The surface that this nanobody covered on Gsr2660, a bacterial protein, combined helices and loops, with hydrophobic side chains lying among polar and charged ones. None of these designs was made or assayed, and all structures and effects on binding are computed predictions.

Target sequence: MTHITVDLPETVFSALRKTPDEFAQEMRVAAAIKWYELGQISQSKAAEIAGLSRAEFINALFRYQVSPCQYTEAELARELSDAD

Starting nanobody: QVQLVESGGGLVQAGGSLRLSCTASGRTSSILVTAWFRQAPGKERDRVSAINWDGDGTWYHDSVKGRFTISRDNAKNTVYLQMNSLKPEDTAVYYCAAMTDTDSSSSGEFDYWGQGTQVTVSS

A model of the two together, with the target as the first chain:
């Protein structure tokens, strides 16, 4: 188990109306979802990073309006070439 | 494993409506997501909509948002796609697919597919 610490201004939490713990959890989920959406990690690895079961991670994808039906091989190849 | 059967396809005029059904049998408790895909002649299979098996989550491709509604009836192990305001470009074979909690779909692939149902929208 590796622990990481992130320092943020206290005003961030009041603006977002979140406790530090709620913020940290949402940050893990949001990052995992974005990396999954970009095709950088598998659905299972993203769930692990988010600290969620796979089913919970899929529910999070729906909340963020990200497709759980990610790219076919052809779609991924096109996206990578366009990202230049 | 899981078997999927689509129904409800047919011929309809532009502006009309159809409701597709996808009924699952077998080990349905393992299903996490049911999704609709479509494939027009000469084109790749494309995503249409998805629903999680036991929650409120739905997802729609931009080309169908506001016109298509996905829903489910768990008592019947059935997922529906209500298609309104149909356009000729919606013409395709529509496939139902299931993503399960089993090991082989760790990448988020759909392991189980129906045979497809034809939807034809005439102008």
């Amino acid at each position: 188990m590796t622990h990481i610490t992130v320092d943020l201004p206290e005003t961030v939490f009041s603006a977002l109306r979140k406790t530090p713990d709620e913020f940290a959890q949402e940050m893990r989920v949001a990052a995992a979802i974005k990396w999954y959406e970009l095709g950088q990690i598998s659905q299972s690895k993203a769930a692990e990073i988010a600290g969620l079961s796979r089913a919970e991670f899929i529910n999070a994808l729906f909340r963020y309006q990200v497709s759980p039906c990610q790219y076919t091989e052809a779609e991924l190849a096109r996206e990578l070439s366009d990202a230049d | 494993q899981v078997q999927l059967v689509e129904s409800g396809g047919g011929l309809v005029q532009a502006g009309g409506s159809l409701r597709l059904s996808c009924t699952a049998s077998g080990r349905t408790s393992s299903i996490l997501v049911t999704a609709w895909f479509r494939q027009a002649p000469g084109k790749e299979r494309d995503r249409v909509s998805a629903i999680n098996w036991d929650g409120d989550g739905t997802w729609y491709h931009d080309s169908v948002k506001g016109r298509f509604t996905i829903s489910r009836d768990n008592a019947k192990n059935t997922v529906y796609l209500q298609m309104n305001s149909l356009k000729p470009e919606d013409t395709a074979v529509y496939y139902c697919a299931a993503m399960t909690d089993t090991d082989s779909s760790s990448s988020g692939e759909f392991d189980y597919w129906g045979q497809g149902t034809q939807v034809t929208v005439s102008s």

Residues are numbered sequentially along each chain, not by an antibody scheme. At the start, the nanobody's binding loops CDR1 and CDR2 lay against the target's I58, F62 and P68, while CDR3 hydrogen-bonded to the target's S44 and R54. Each round mutated the best nanobody so far, called the template.

V33→M + S105→W was predicted to be harmful. In CDR1, V33 had packed against target I58, F62 and P68, and in CDR3, S105 had hydrogen-bonded to target R54. The larger side chains may have crowded these sites, but the mutant could not be placed reliably enough to tell.

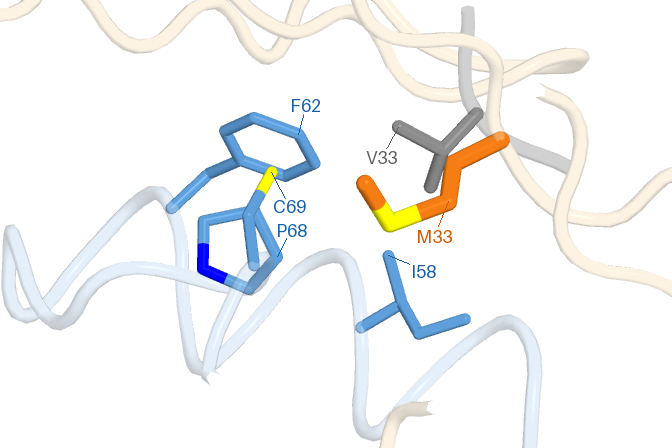
V33→M near target I58, F62, P68 and C69, with the old side chain gray, the new one orange and target residues blue. Throughout, dashed lines are the polar contacts of just the one model drawn; only those that persist from model to model count as bonds in the text.

D101→E, in CDR3, made no predicted difference. Both acids only grazed target R54, so the extra length brought no salt bridge, and the template stayed.

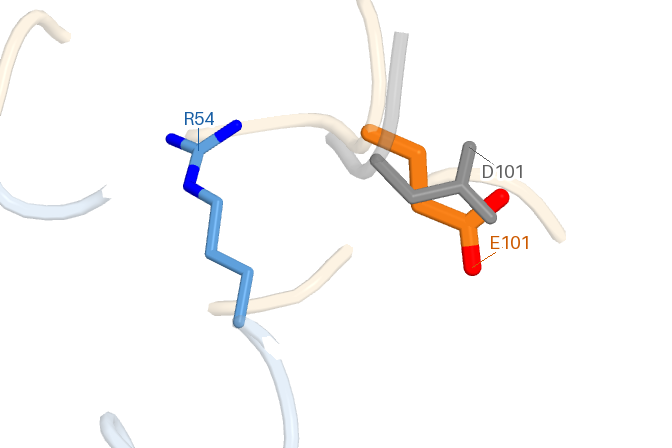
D101→E beside target R54.

A50→G + W59→D + T100→P was predicted to be harmless but no improvement. The smaller CDR2 residues gave up packing on target P68, V66 and S67, and the CDR3 proline lost a backbone hydrogen bond to target R54. The pose shifted, however, and binder D101 formed a salt bridge with R54, perhaps compensating.

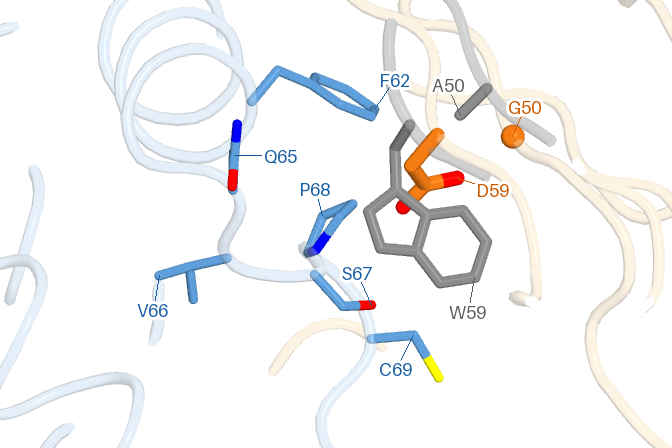
W59→D and A50→G near target F62, V66, S67 and P68.

S107→G + E109→L, both in CDR3, gave a predicted gain and became the template. Leucine packed on target L80, where glutamate had found no steady partner. The backbones of G107 and its neighbour G108 hydrogen-bonded to target S44 and Q43, respectively. Either the hydrophobic contact or a more pliable loop could have been responsible.

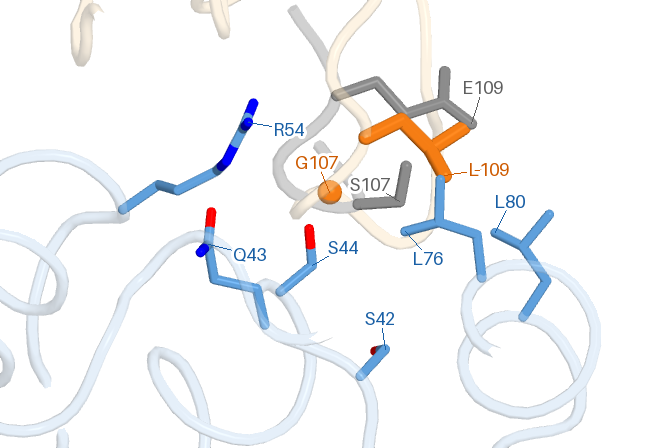
E109→L and S107→G with target Q43, S44, L76 and L80.

With I51→V + F110→V, predicted binding held level and the template stood. CDR2 position 51 remained marginal to target F62, while the smaller CDR3 residue largely withdrew from target C69. Binder M99 took up packing on that cysteine, possibly covering the loss.

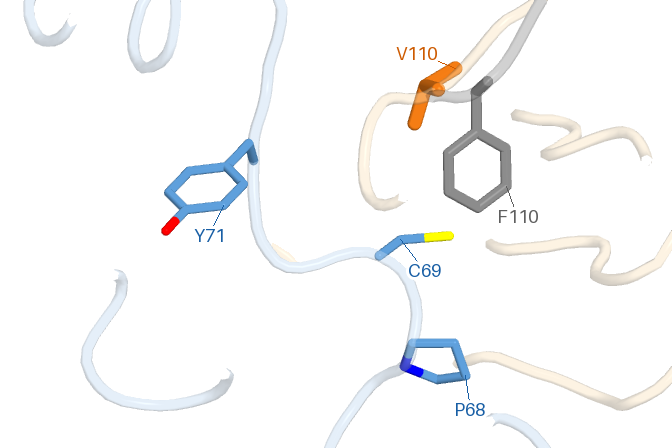
F110→V near target P68, C69 and Y71.

L32→Y + A50→M + S106→A was predicted to be helpful, and all three were carried forward. In CDR1, tyrosine spread over target R54, A55 and I58, where leucine had by then packed only on I58. Methionine extended CDR2's hold on target F62 and P68 to C69. In CDR3, alanine kept the backbone bonds to target Q43 and S44 but lost the one to S42. Broader packing was a plausible cause, though no single mutation could be credited.

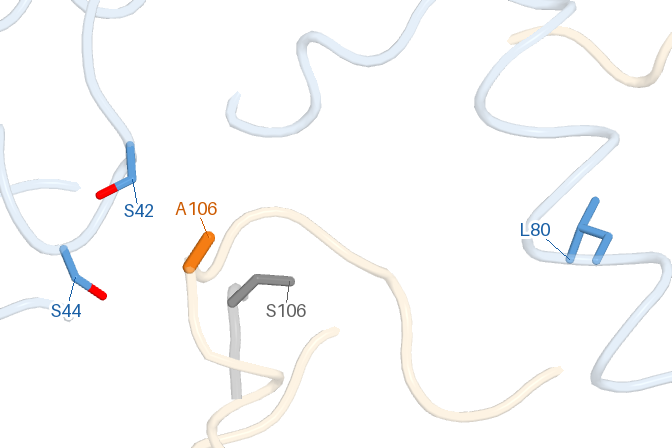
S106→A with target S42, S44 and L80.

L109→R left the prediction essentially unchanged, so leucine stayed. Arginine preserved the packing this CDR3 position now made on target Y71 and added a salt bridge to target E75. Meanwhile, the binder's framework R47 lost hydrogen bonds to target S67 and C69, which may have cancelled the benefit.

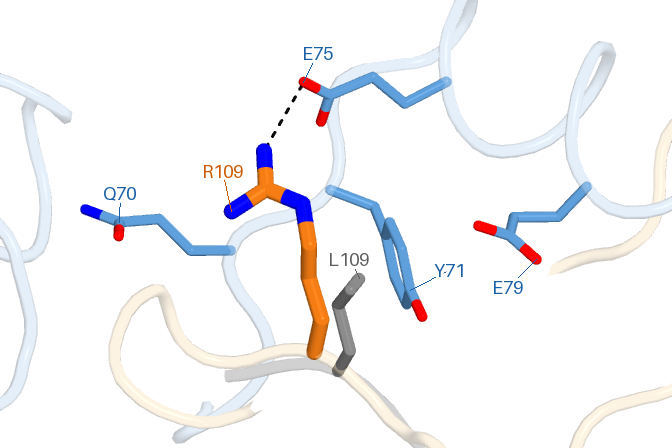
L109→R near target Q70, Y71, E75 and E79.

I51→T + W59→Y + S105→Y brought a large predicted loss. In CDR2, tyrosine failed to reproduce tryptophan's packing on target F62, V66 and S67, and position 51 stayed peripheral. In CDR3, Y105 merely brushed target I41, and neighbouring A106 lost its bonds to target S44. Since an earlier design had tolerated losing W59, that change alone was an uncertain explanation.

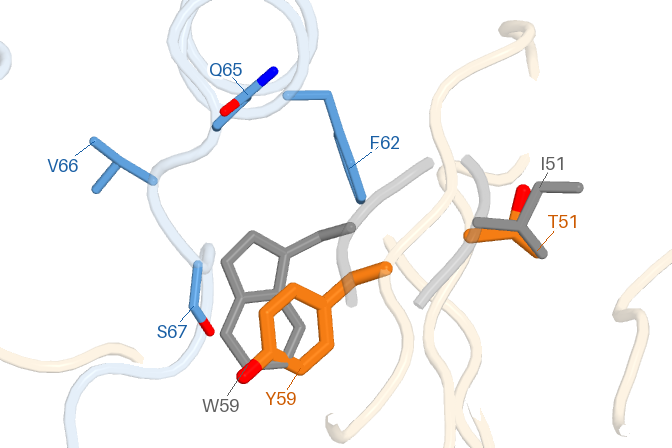
W59→Y and I51→T near target F62, Q65, V66 and S67.

F110→P on its own produced a predicted gain and entered the template. Proline packed on target C69 as phenylalanine had, and CDR3 actually lost backbone bonds to target Q43 and S44, although binder V33 regained target I58. The contacts did not clearly explain the gain; proline may have stiffened the loop in a useful shape.

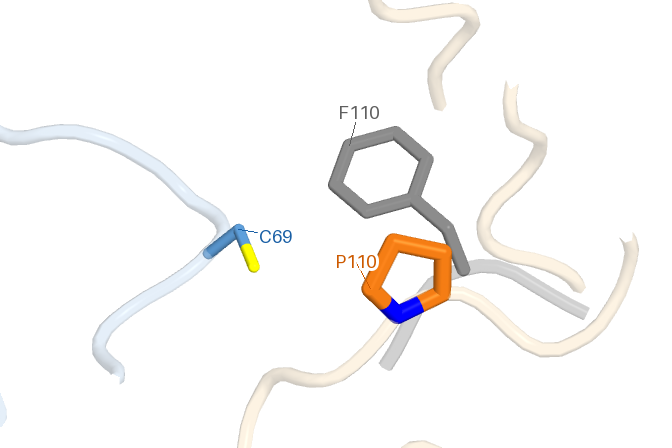
F110→P beside target C69.

G57→Y + D103→E was predicted to be helpful, and the pair was kept. Where glycine had offered almost nothing, the CDR2 tyrosine lay across target N59, F62 and R63. The longer CDR3 acid reached a hydrogen bond with target S44, whereas aspartate had lacked a stable contact. Binder W53 also settled onto target A55 and N59.

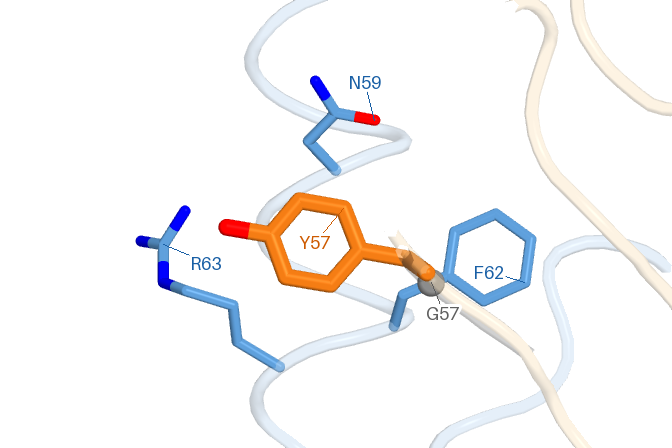
G57→Y with target N59, F62 and R63.

Y32→D was predicted to be very harmful. The short acid in CDR1 scarcely reached target R54 and I58, abandoning the patch the ring had covered, and binder W53 and M99 lost packing too. This site apparently needed nonpolar bulk more than a charge opposite to the arginine's.

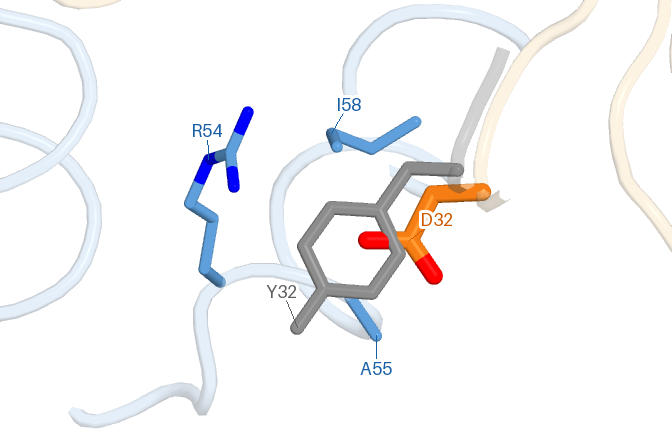
Y32→D near target R54, A55 and I58.

For W53→R, the predicted effect was neutral, and tryptophan was retained. Arginine gave up this CDR2 position's packing on target A55 and N59, suggesting that those contacts contributed little.

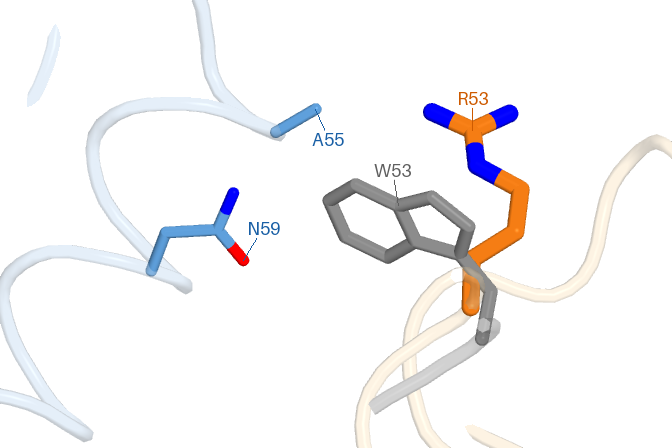
W53→R beside target A55 and N59.

I51→W + T102→N + G107→R led to a steep predicted loss. In CDR3, arginine made new contacts with target Y36, Q70 and Y71, and asparagine kept the backbone bond to target R54. But binder Y32 came off R54, and binder D46 approached the like-charged target E73. W51 hardly met the target, so its bulk may instead have disturbed the nanobody itself.

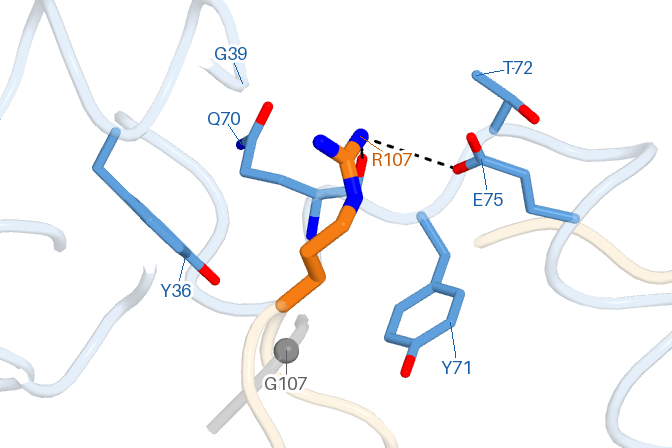
G107→R near target Y36, Q70 and Y71.

Y32→K + V33→T + G108→R was also predicted to be strongly harmful. In CDR3, arginine gained a salt bridge to target E75, but both CDR1 residues loosened from the surface running from target R54 to P68. The lost packing probably outweighed the new ion pair, consistent with Y32→D.

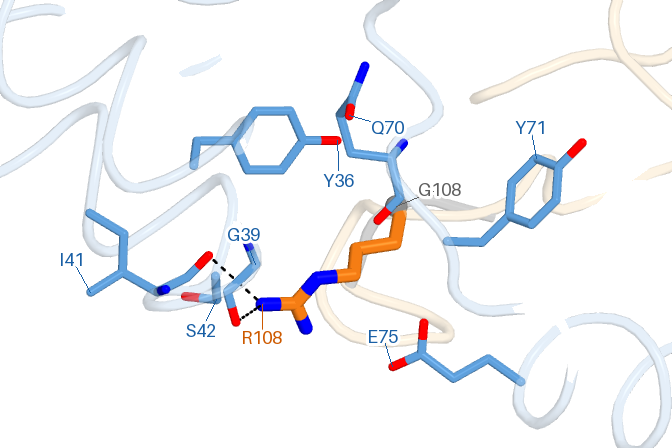
G108→R near target Y36, Q70, Y71 and E75.

From I51→M + G107→A + P110→G came a large predicted loss. M51 stayed at the margin, and A107 gained a backbone bond to target Q70, but G110 left target C69 and binder S105 lost its bond to target R54. Replacing rigid proline with flexible glycine may have unsettled CDR3.

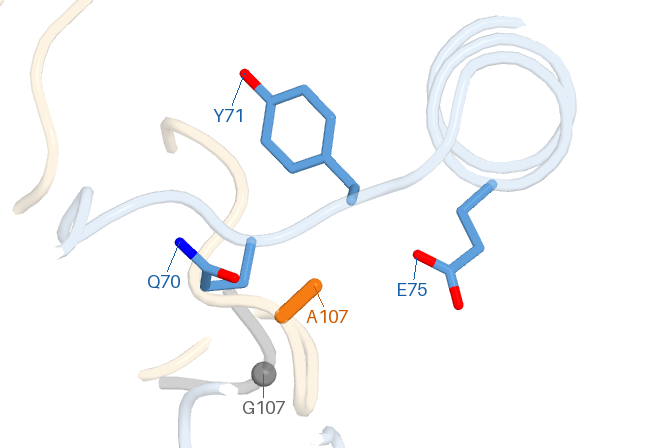
G107→A near target Q70, Y71 and E75.

W59→K + D101→S + G108→H caused a sharp predicted loss that the contacts explained poorly. Lysine packed on the same target residues as the CDR2 tryptophan, S101 stayed barely within reach of target R54, and histidine added packing on target Y36, Q70 and Y71. Elsewhere, binder F37, M99 and S105 lost contacts, hinting at a poorer overall fit.

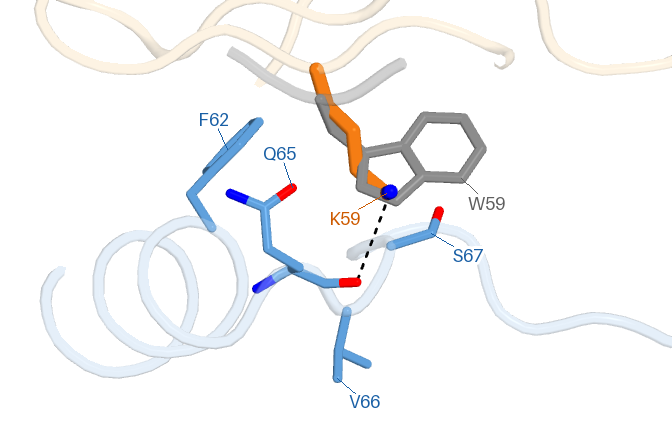
W59→K with target F62, Q65, V66 and S67.

I51→F + T100→K + S105→D was predicted to be harmful. In CDR3, K100 kept its backbone bond to target R54, while D105 left that arginine to bond with target S42 and S44. F51 added no real contact, and binder Y32 and W53 lost packing, perhaps the price of the rearrangement.

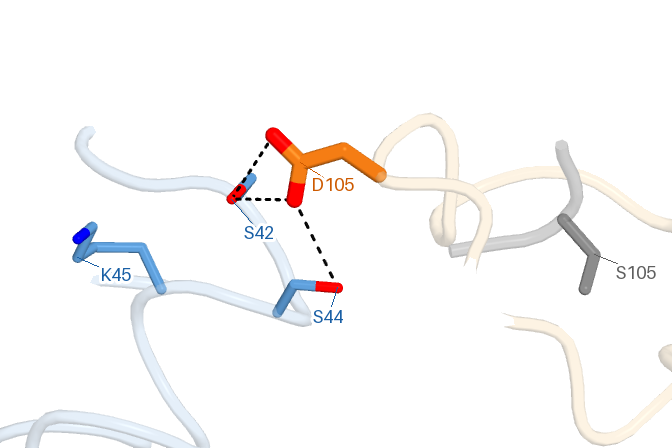
S105→D near target S42, S44 and K45, with the old binder overlaid on the new pose.

The best design was therefore the template carrying L32→Y + A50→M + G57→Y + D103→E + S106→A + S107→G + E109→L + F110→P. It had a confidently modelled interface and a large predicted gain over the start.

Its sequence: QVQLVESGGGLVQAGGSLRLSCTASGRTSSIYVTAWFRQAPGKERDRVSMINWDGDYTWYHDSVKGRFTISRDNAKNTVYLQMNSLKPEDTAVYYCAAMTDTESSAGGLPDYWGQGTQVTVSS

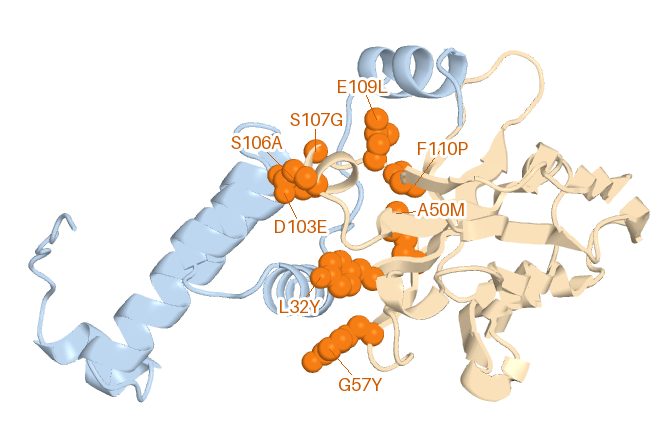
The whole final complex, with the target pale blue, the binder pale orange and side chains that differ from the start as orange spheres.

Against this target, the predictions favored broad packing from CDR1 and CDR2. The clearest case was binder Y32 over target R54, A55 and I58. Binder V33, M50, Y57 and W59 surrounded target F62 with hydrophobic or aromatic side chains, though their separate contributions were not isolated. In CDR3, the predictions favored proline at 110 against target C69 and a long side chain, leucine or arginine, at 109 against target Y71. Binder E103 reached target S44, and the backbone at 100 and 102 held target R54.

The predictions argued against a charged residue at binder position 32. More tentatively, because these mutations came in groups, they favored keeping S105, leaving the glycines at 107 and 108 once both were in place, and avoiding bulky or polar replacements at 51. Added salt bridges never brought a predicted gain, so the preferred binder covered the target's hydrophobic patches and kept its CDR3 compact.